# Editing a minibinder against a thiamine-binding domain protein

The target is a protein containing a thiamine-binding protein domain, and the sequence used here may cover just one domain. The site spans several strands, a neighbouring helix and nearby loops.

Target sequence: MATADLTIIGLGRPDASAREYIAAVQRRLAAQDRVKFQMHAMGTSLEGETADVLALVGELHAVPFELGIPRVYTVLKLDERRDKPGQTLDDKVRSVEELLKED

Starting minibinder, 80 residues: SSEEEEEAFEALEQIMEEALEAYREALESGDGGSESRAEIAFDPQAAFNNLASKYEDDDDIFFEIMRRKDAKQDVFLAYQ

Backbone model:
């Protein structure tokens, strides 16, 4: 399982707005259910099996090329944890809360 | 130039401030967060991407834009 943050920047067409290819990336994200995602103002958060996350990143990186952008700069921060199998973002918060409880 | 650098970094700061404010407002609305975040993310991400691509041939400016966004993003994610 991995969590990631992704930024995709189209280059080489400075007079073209990024809105079009960002919307295409969002549509591609919404068209699959293997990787959990949240688009936010600072980028896109991903969560899923590591192989699925990396495969999706490769697919999304190509989206601006499909729209005629000639160069793509992509930043991926990937965090994979195997010492706590099955942990999710919600589980991290819940795990802290369970430690603080007194039964 | 130093004027061009100042212009780029002022624009970046404004974009980052607007992005953080838009995110905070979406969380305060409480109306199914994912859609609100997605809707807000399109505009700030486009603004950032447009700014960065304007300086694609100036490595000093381009990568400093990346570094500054990355630093702000880390602070932003730490509060989630």
């Amino acid at each position: 399982m991995a969590t990631a943050d992704l930024t995709i920047i189209g280059l080489g067409r400075p007079d073209a707005s990024a809105r079009e290819y960002i919307a295409a990336v969002q549509r591609r994200l919404a068209a699959q259910d293997r990787v959990k995602f949240q688009m936010h103002a600072m980028g896109t958060s991903l969560e899923g099996e590591t192989a699925d996350v990396l495969a999706l990143v490769g697919e999304l990186h190509a989206v601006p090329f499909e729209l005629g952008i000639p160069r793509v700069y992509t930043v991926l921060k990937l965090d994979e944890r195997r010492d706590k199998p099955g942990q999710t973002l919600d589980d991290k918060v819940r795990s802290v809360e369970e430690l603080l409880k007194e039964d | 130039s130093s004027e061009e650098e100042e212009e780029a970094f002022e624009a970046l700061e404004q974009i980052m401030e607007e992005a953080l404010e838009a995110y905070r407002e979406a969380l305060e609305s409480g109306d199914g967060g994912s859609e609100s975040r997605a809707e807000i993310a399109f505009d700030p991400q486009a603004a950032f991407n447009n700014l960065a691509s304007k300086y694609e041939d100036d490595d000093d400016i381009f990568f400093e834009i990346m570094r500054r966004k990355d630093a702000k993003q880390d602070v932003f994610l730490a509060y989630q």

All structures and binding effects here are computed, not measured. The binder meets the site mainly through its second and third helices. Each step edits the template, meaning the best design so far.

## Step 1: A46S/N49H

What do serine and histidine do on the binder's second helix?

Result: A46S/N49H comes out ahead in the prediction and becomes the template. His49 keeps asparagine's hydrogen bonds to the target's Ile8 backbone and Tyr21, and adds packing against Tyr21 and Ile22. Ser46 only grazes the target helix where alanine rested. The ring plausibly fills more space while staying polar, though this step does not separate the edits.

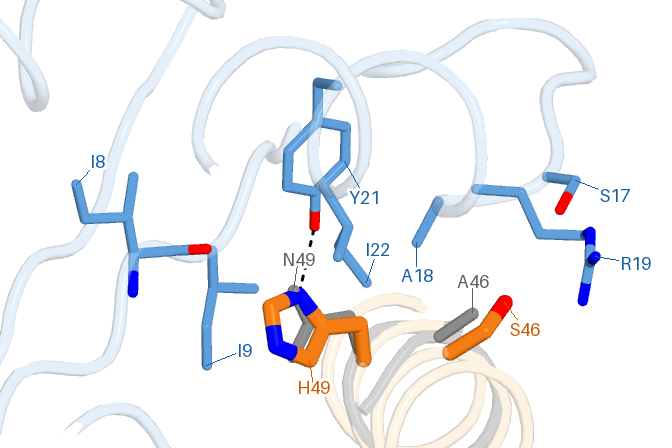
N49H and A46S near target Ile8, Arg19, Tyr21 and Ile22, with old side chains gray, new ones orange and target residues blue. These views use one predicted model apiece and draw its polar contacts as dashes; the text follows the consensus of the predictions, so the two can differ.

## Step 2: S53D/Q73S

How does aspartate on the second helix fare with serine on the third?

Result: S53D/Q73S comes out behind in the prediction. Asp53 forms a salt bridge with target Arg13 and hydrogen bonds to that loop's backbone. Ser73, however, loses glutamine's hydrogen bond to target Asp5 and its packing against His40 and Met42, which may outweigh the gain.

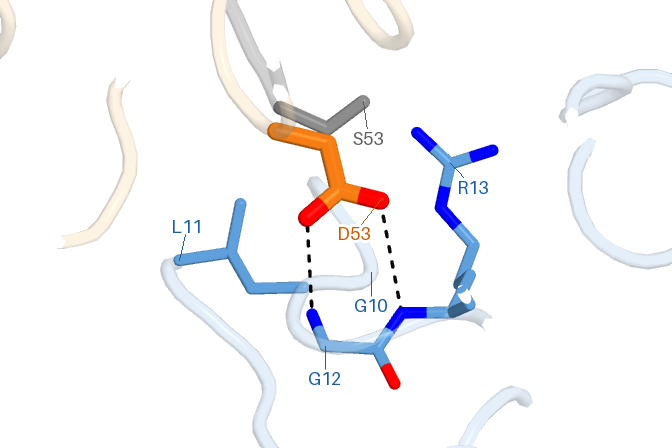
S53D beside target Leu11, Gly12 and Arg13.

## Step 3: F42L/S46F

What if binder position 42 takes leucine and position 46 phenylalanine?

Result: The prediction puts F42L/S46F behind the template. Phe42 lies against target Arg19, Ile22, Ala23 and Met39, whereas Leu42 merely brushes Ile22 and Gln26. The new Phe46 rests on target Arg19 and Ile22, apparently without making up the difference.

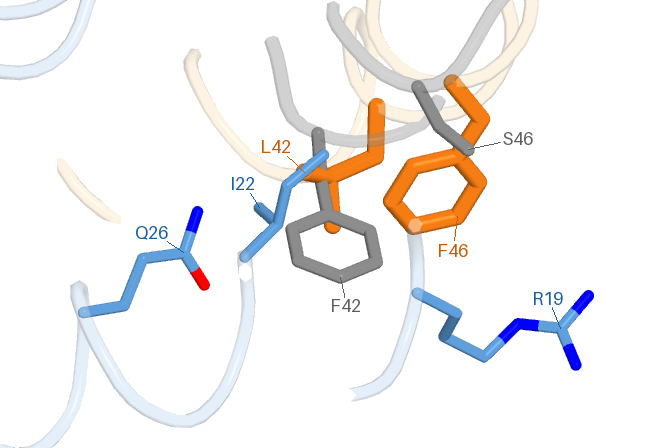
F42L and S46F near target Arg19, Ile22 and Gln26, with the old binder overlaid on the new pose.

## Step 4: N50D

What happens when binder Asn50, facing a target loop, becomes aspartate?

Result: N50D comes out ahead in the prediction and is carried forward. A hydrogen bond to target Arg13 becomes a salt bridge, and Asp50 also bonds to the backbone of target Ala18. Aspartate is nearly the same shape as asparagine, so charge pairing is the likely benefit.

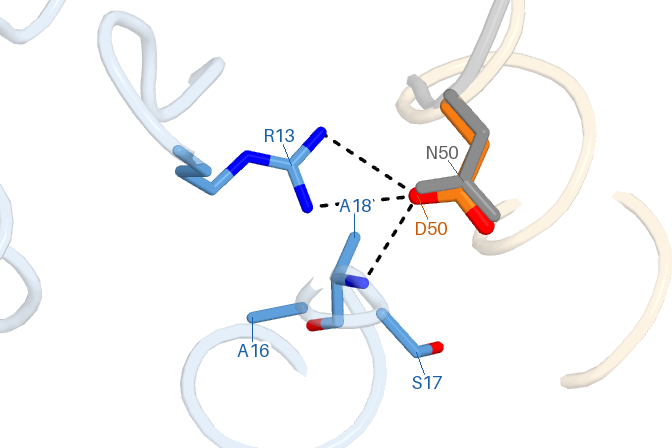
N50D among target Arg13, Ala16, Ser17 and Ala18.

## Step 5: F42L

How does leucine at binder position 42 do by itself?

Result: F42L falls behind in the prediction. Leucine retains contact with target Arg19 and Ile22 but no longer reaches Ala23 or Met39. In this template, the broader ring seems better at spanning the gap between target helix and strand.

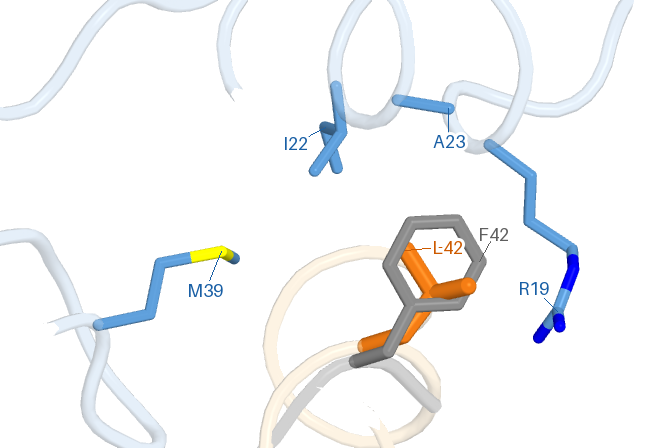
F42L facing target Arg19, Ile22, Ala23 and Met39.

## Step 6: F42M/E56T

What about methionine there, with threonine in the loop after the binder's second helix?

Result: F42M/E56T ends up behind in the prediction. Met42 covers target Arg19, Ile22 and Ala23 but misses Met39. Thr56 stays against target Leu11 and trades a hydrogen bond to the Gly12 backbone for bonding to Arg71. Either edit could be responsible.

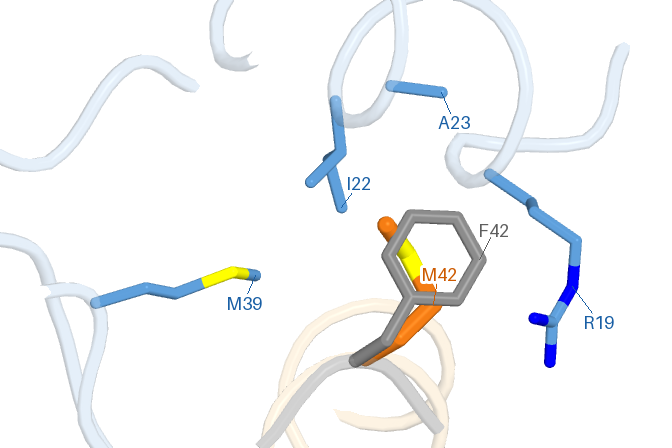
F42M with target Arg19, Ile22, Ala23 and Met39.

## Step 7: H49V

What follows when binder His49 becomes a small, branched hydrophobe?

Result: H49V comes out far behind in the prediction. Valine still touches target Ile9 and Ala18, but the hydrogen bonds to Ile8, Arg13 and Tyr21 disappear, as does packing against Tyr21 and Ile22. Its side chain is probably too short and too nonpolar for this spot.

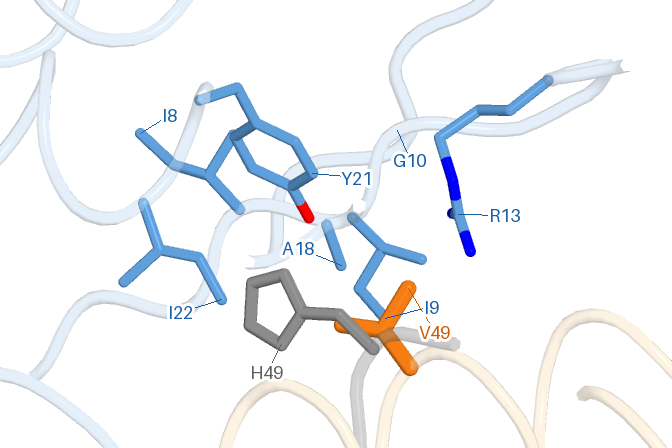
H49V amid target Ile8, Ile9, Ala18, Tyr21 and Ile22.

## Step 8: D43W/H49F

How do aromatic side chains fare at binder positions 43 and 49?

Result: In the prediction, D43W/H49F lands behind the template. Phe49 packs broadly where histidine sat, but makes none of its hydrogen bonds. Trp43 gives up aspartate's salt bridge to target Arg19 and hardly meets that residue. Both edits remove polar interactions, so the cost may be shared.

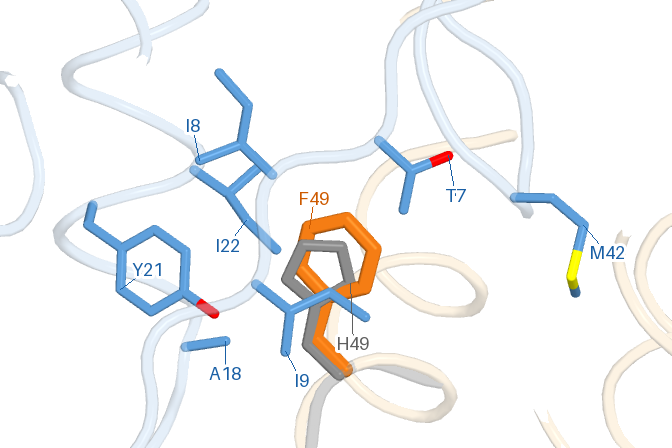
H49F near target Ile8, Ile9, Tyr21 and Ile22, with the old binder overlaid on the new pose.

## Step 9: P44A/A52L

What comes of replacing a proline and enlarging an alanine on the second helix?

Result: P44A/A52L moves ahead in the prediction and becomes the template. Leu52 settles against target Ile9, which alanine scarcely reached, while Ala44 keeps proline's contact with target Ala41. Binder Gln45 gains a backbone-to-backbone hydrogen bond with that same alanine. Better hydrophobic filling and a more regular helix are both plausible, but neither edit is tested alone.

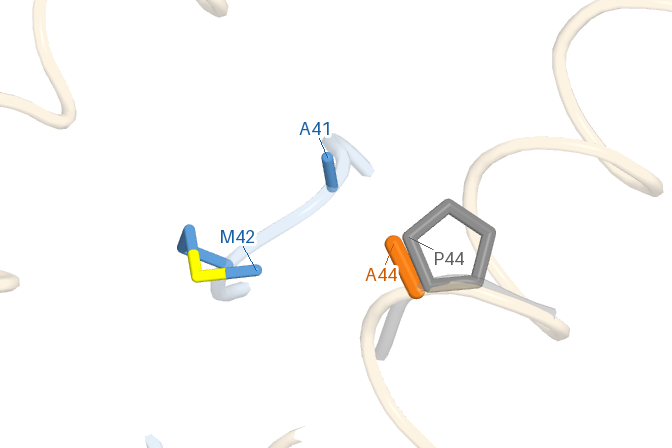
P44A next to target Ala41 and Met42.

## Step 10: M66I

Does isoleucine in place of Met66 on the binder's third helix matter?

Result: M66I comes out about level in the prediction, so the template stays. Isoleucine keeps the contact with target Val75 and adds Tyr73, without an evident benefit. Either hydrophobic side chain seems to suit this strand.

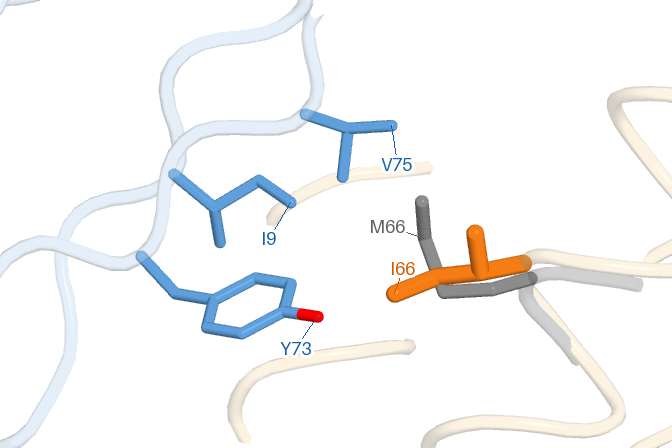
M66I near target Ile9, Tyr73 and Val75.

## Step 11: A26V/F42L/S53A/M66I

What happens when edits across all three binder helices arrive together?

Result: A26V/F42L/S53A/M66I comes out ahead in the prediction, and all four edits are kept. Leu42 here reaches target Met39 as well as Arg19 and Ile22, and Ile66 lies against Tyr73 and Val75. Val26 makes no lasting target contact, and Ala53, like serine, only skims target Leu11 and Arg13.

The contacts do not clearly explain the gain. Alone on earlier templates, F42L is behind and M66I level, so the benefit may come from the other edits or from the combination.

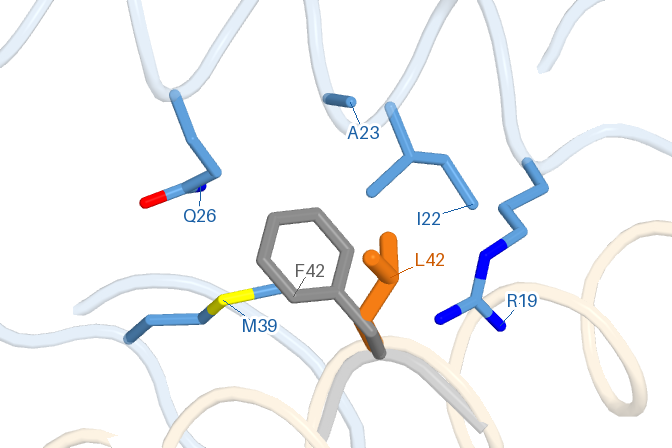
F42L alongside target Arg19, Ile22, Ala23, Gln26 and Met39.

## Step 12: H49W

How does tryptophan compare with histidine at binder position 49?

Result: The prediction leaves H49W far behind. Tryptophan packs widely and bonds to the backbone of target Gly10, but loses the hydrogen bonds to Ile8, Arg13 and Tyr21. Binder Asp50 also loses its bond to target Ala18. The larger ring presumably cannot place its nitrogen as histidine does.

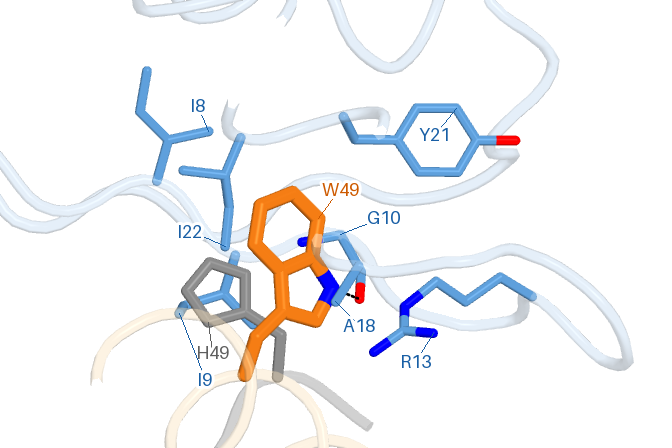
H49W surrounded by target Ile8, Gly10, Arg13, Ala18 and Tyr21.

## Step 13: A41L/L77H

What is the effect of editing two binder residues that face target His40?

Result: A41L/L77H comes out behind in the prediction. Leu41 adds target Ala41 to the existing contacts with Met39 and His40, while His77 only grazes the His40 that leucine lay against. Binder Lys69 and Gln80 lose hydrogen bonds to target Thr7 and Gln38, respectively, suggesting a less well seated third helix.

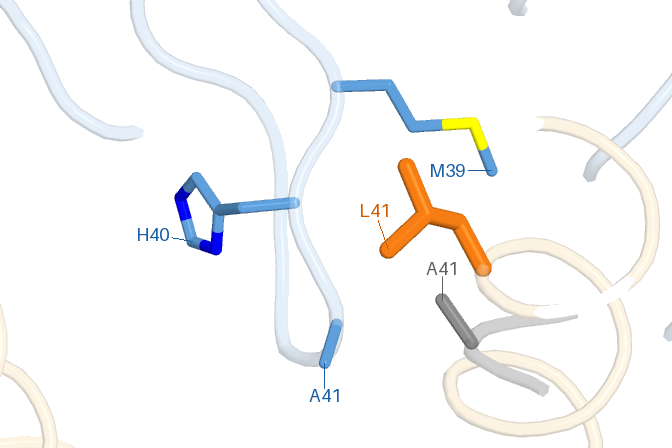
A41L against target Met39, His40 and Ala41.

## Step 14: S46A

What if binder Ser46 returns to alanine?

Result: S46A is roughly even with the template in the prediction, and serine stays. Alanine still rests on target Arg19 but lacks the hydrogen bond to its backbone. The hydroxyl appears dispensable here, which hints that N49H drives the gain in step 1.

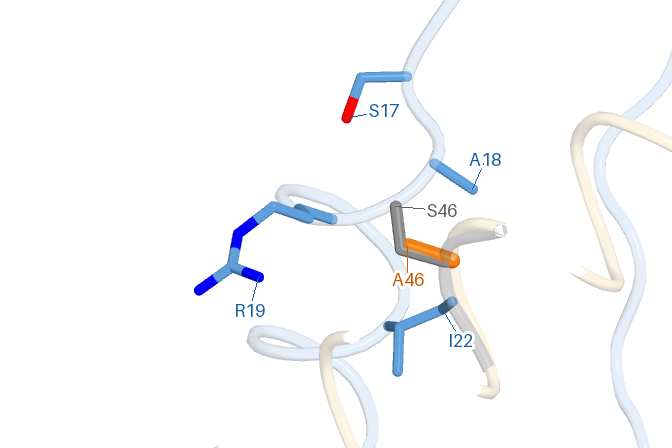
S46A beside target Ser17, Ala18, Arg19 and Ile22.

## Step 15: E39D/H49Q/D50P/K72F

How do three edits on the second helix fare with one on the third?

Result: E39D/H49Q/D50P/K72F drops far behind in the prediction. The shorter Asp39 loses a salt bridge to target Arg19, while Pro50 loses one to Arg13 and may strain the helix. Gln49 keeps hydrogen bonds to target Ile8 and Tyr21 but no longer packs against Thr7 or Tyr21. Binder position 72 has no persistent target contact either way. The loss cannot be assigned to one edit.

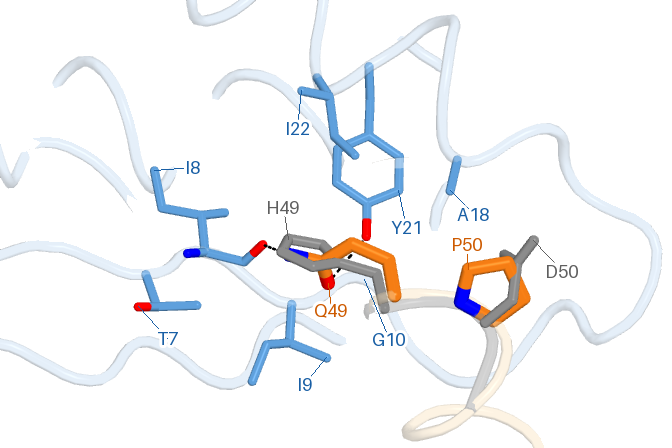
H49Q and D50P near target Thr7, Ile8, Ala18 and Tyr21.

## Step 16: F48L

What does leucine do in place of Phe48 on the binder's second helix?

Result: F48L finishes about level in the prediction and is not kept. Both side chains lean on target Met42, so this contact seems not to require a ring.

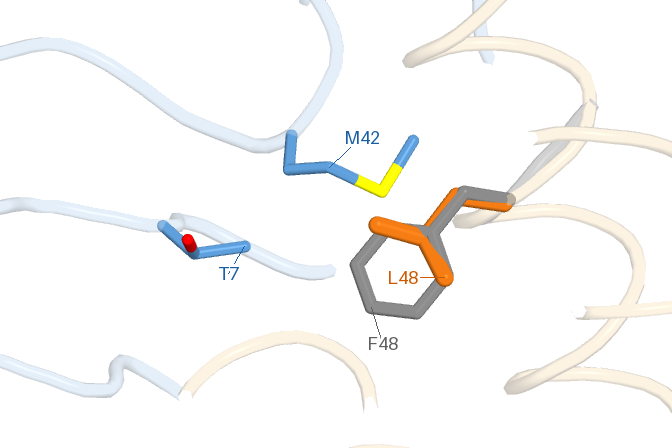
F48L with target Thr7 and Met42.

## Step 17: R24K

What about exchanging one positive side chain for another on the binder's first helix?

Result: The prediction has R24K about level, and the template is unchanged. Neither side chain stays in touch with the target, and the charge is preserved, which probably explains the outcome.

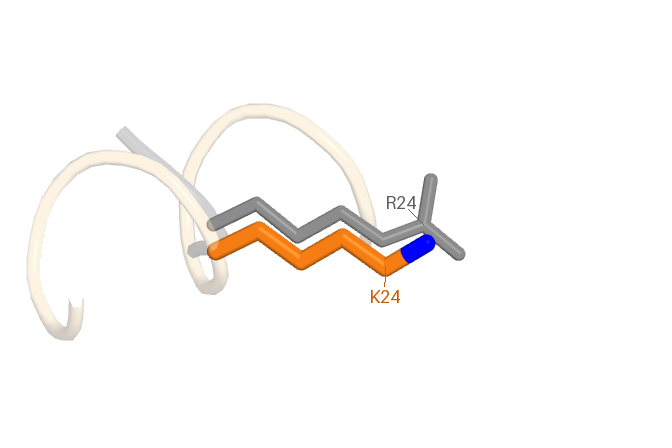
R24K, with no target residue close enough to be drawn.

## The final design

The best design is the template from step 11, which comes out far ahead of the start in the prediction and has a confidently modelled interface. It carries A26V/F42L/P44A/A46S/N49H/N50D/A52L/S53A/M66I.

Final sequence: SSEEEEEAFEALEQIMEEALEAYREVLESGDGGSESRAEIALDAQSAFHDLLAKYEDDDDIFFEIIRRKDAKQDVFLAYQ

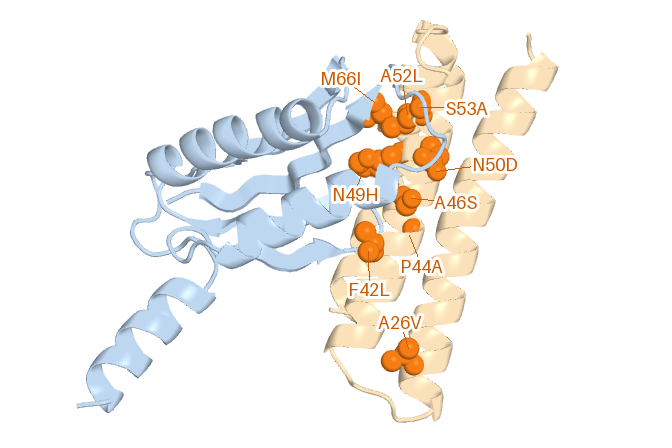
The whole final complex, with the target pale blue, the binder pale orange and side chains that differ from the start as orange spheres.

## What does this target want from a binder?

The predictions most clearly favor histidine at binder position 49, where it combines ring packing with hydrogen bonds to the target's Ile8 backbone and Tyr21. Next to it they favor Asp50, paired with target Arg13. Binder Glu39 and Asp43 similarly pair with target Arg19, although neither is edited alone.

Around this centre, the favored design sets hydrophobic side chains against the target: Leu52 on Ile9, gained together with Ala44; phenylalanine or leucine at 48 on Met42; and methionine or isoleucine at 66 on Val75. Position 42 appears to need a hydrophobe that reaches target Met39, which leucine manages only in some settings. On the third helix, binder Gln73 and Leu77 cover target His40, and the paired edits that replace either fall behind.

The predictions argue most strongly against valine or tryptophan at 49, and also against combinations that remove salt bridges to target Arg13 and Arg19. They tolerate conservative swaps at 24, 46, 48 and 66, but added contacts do not reliably help when established ones are lost.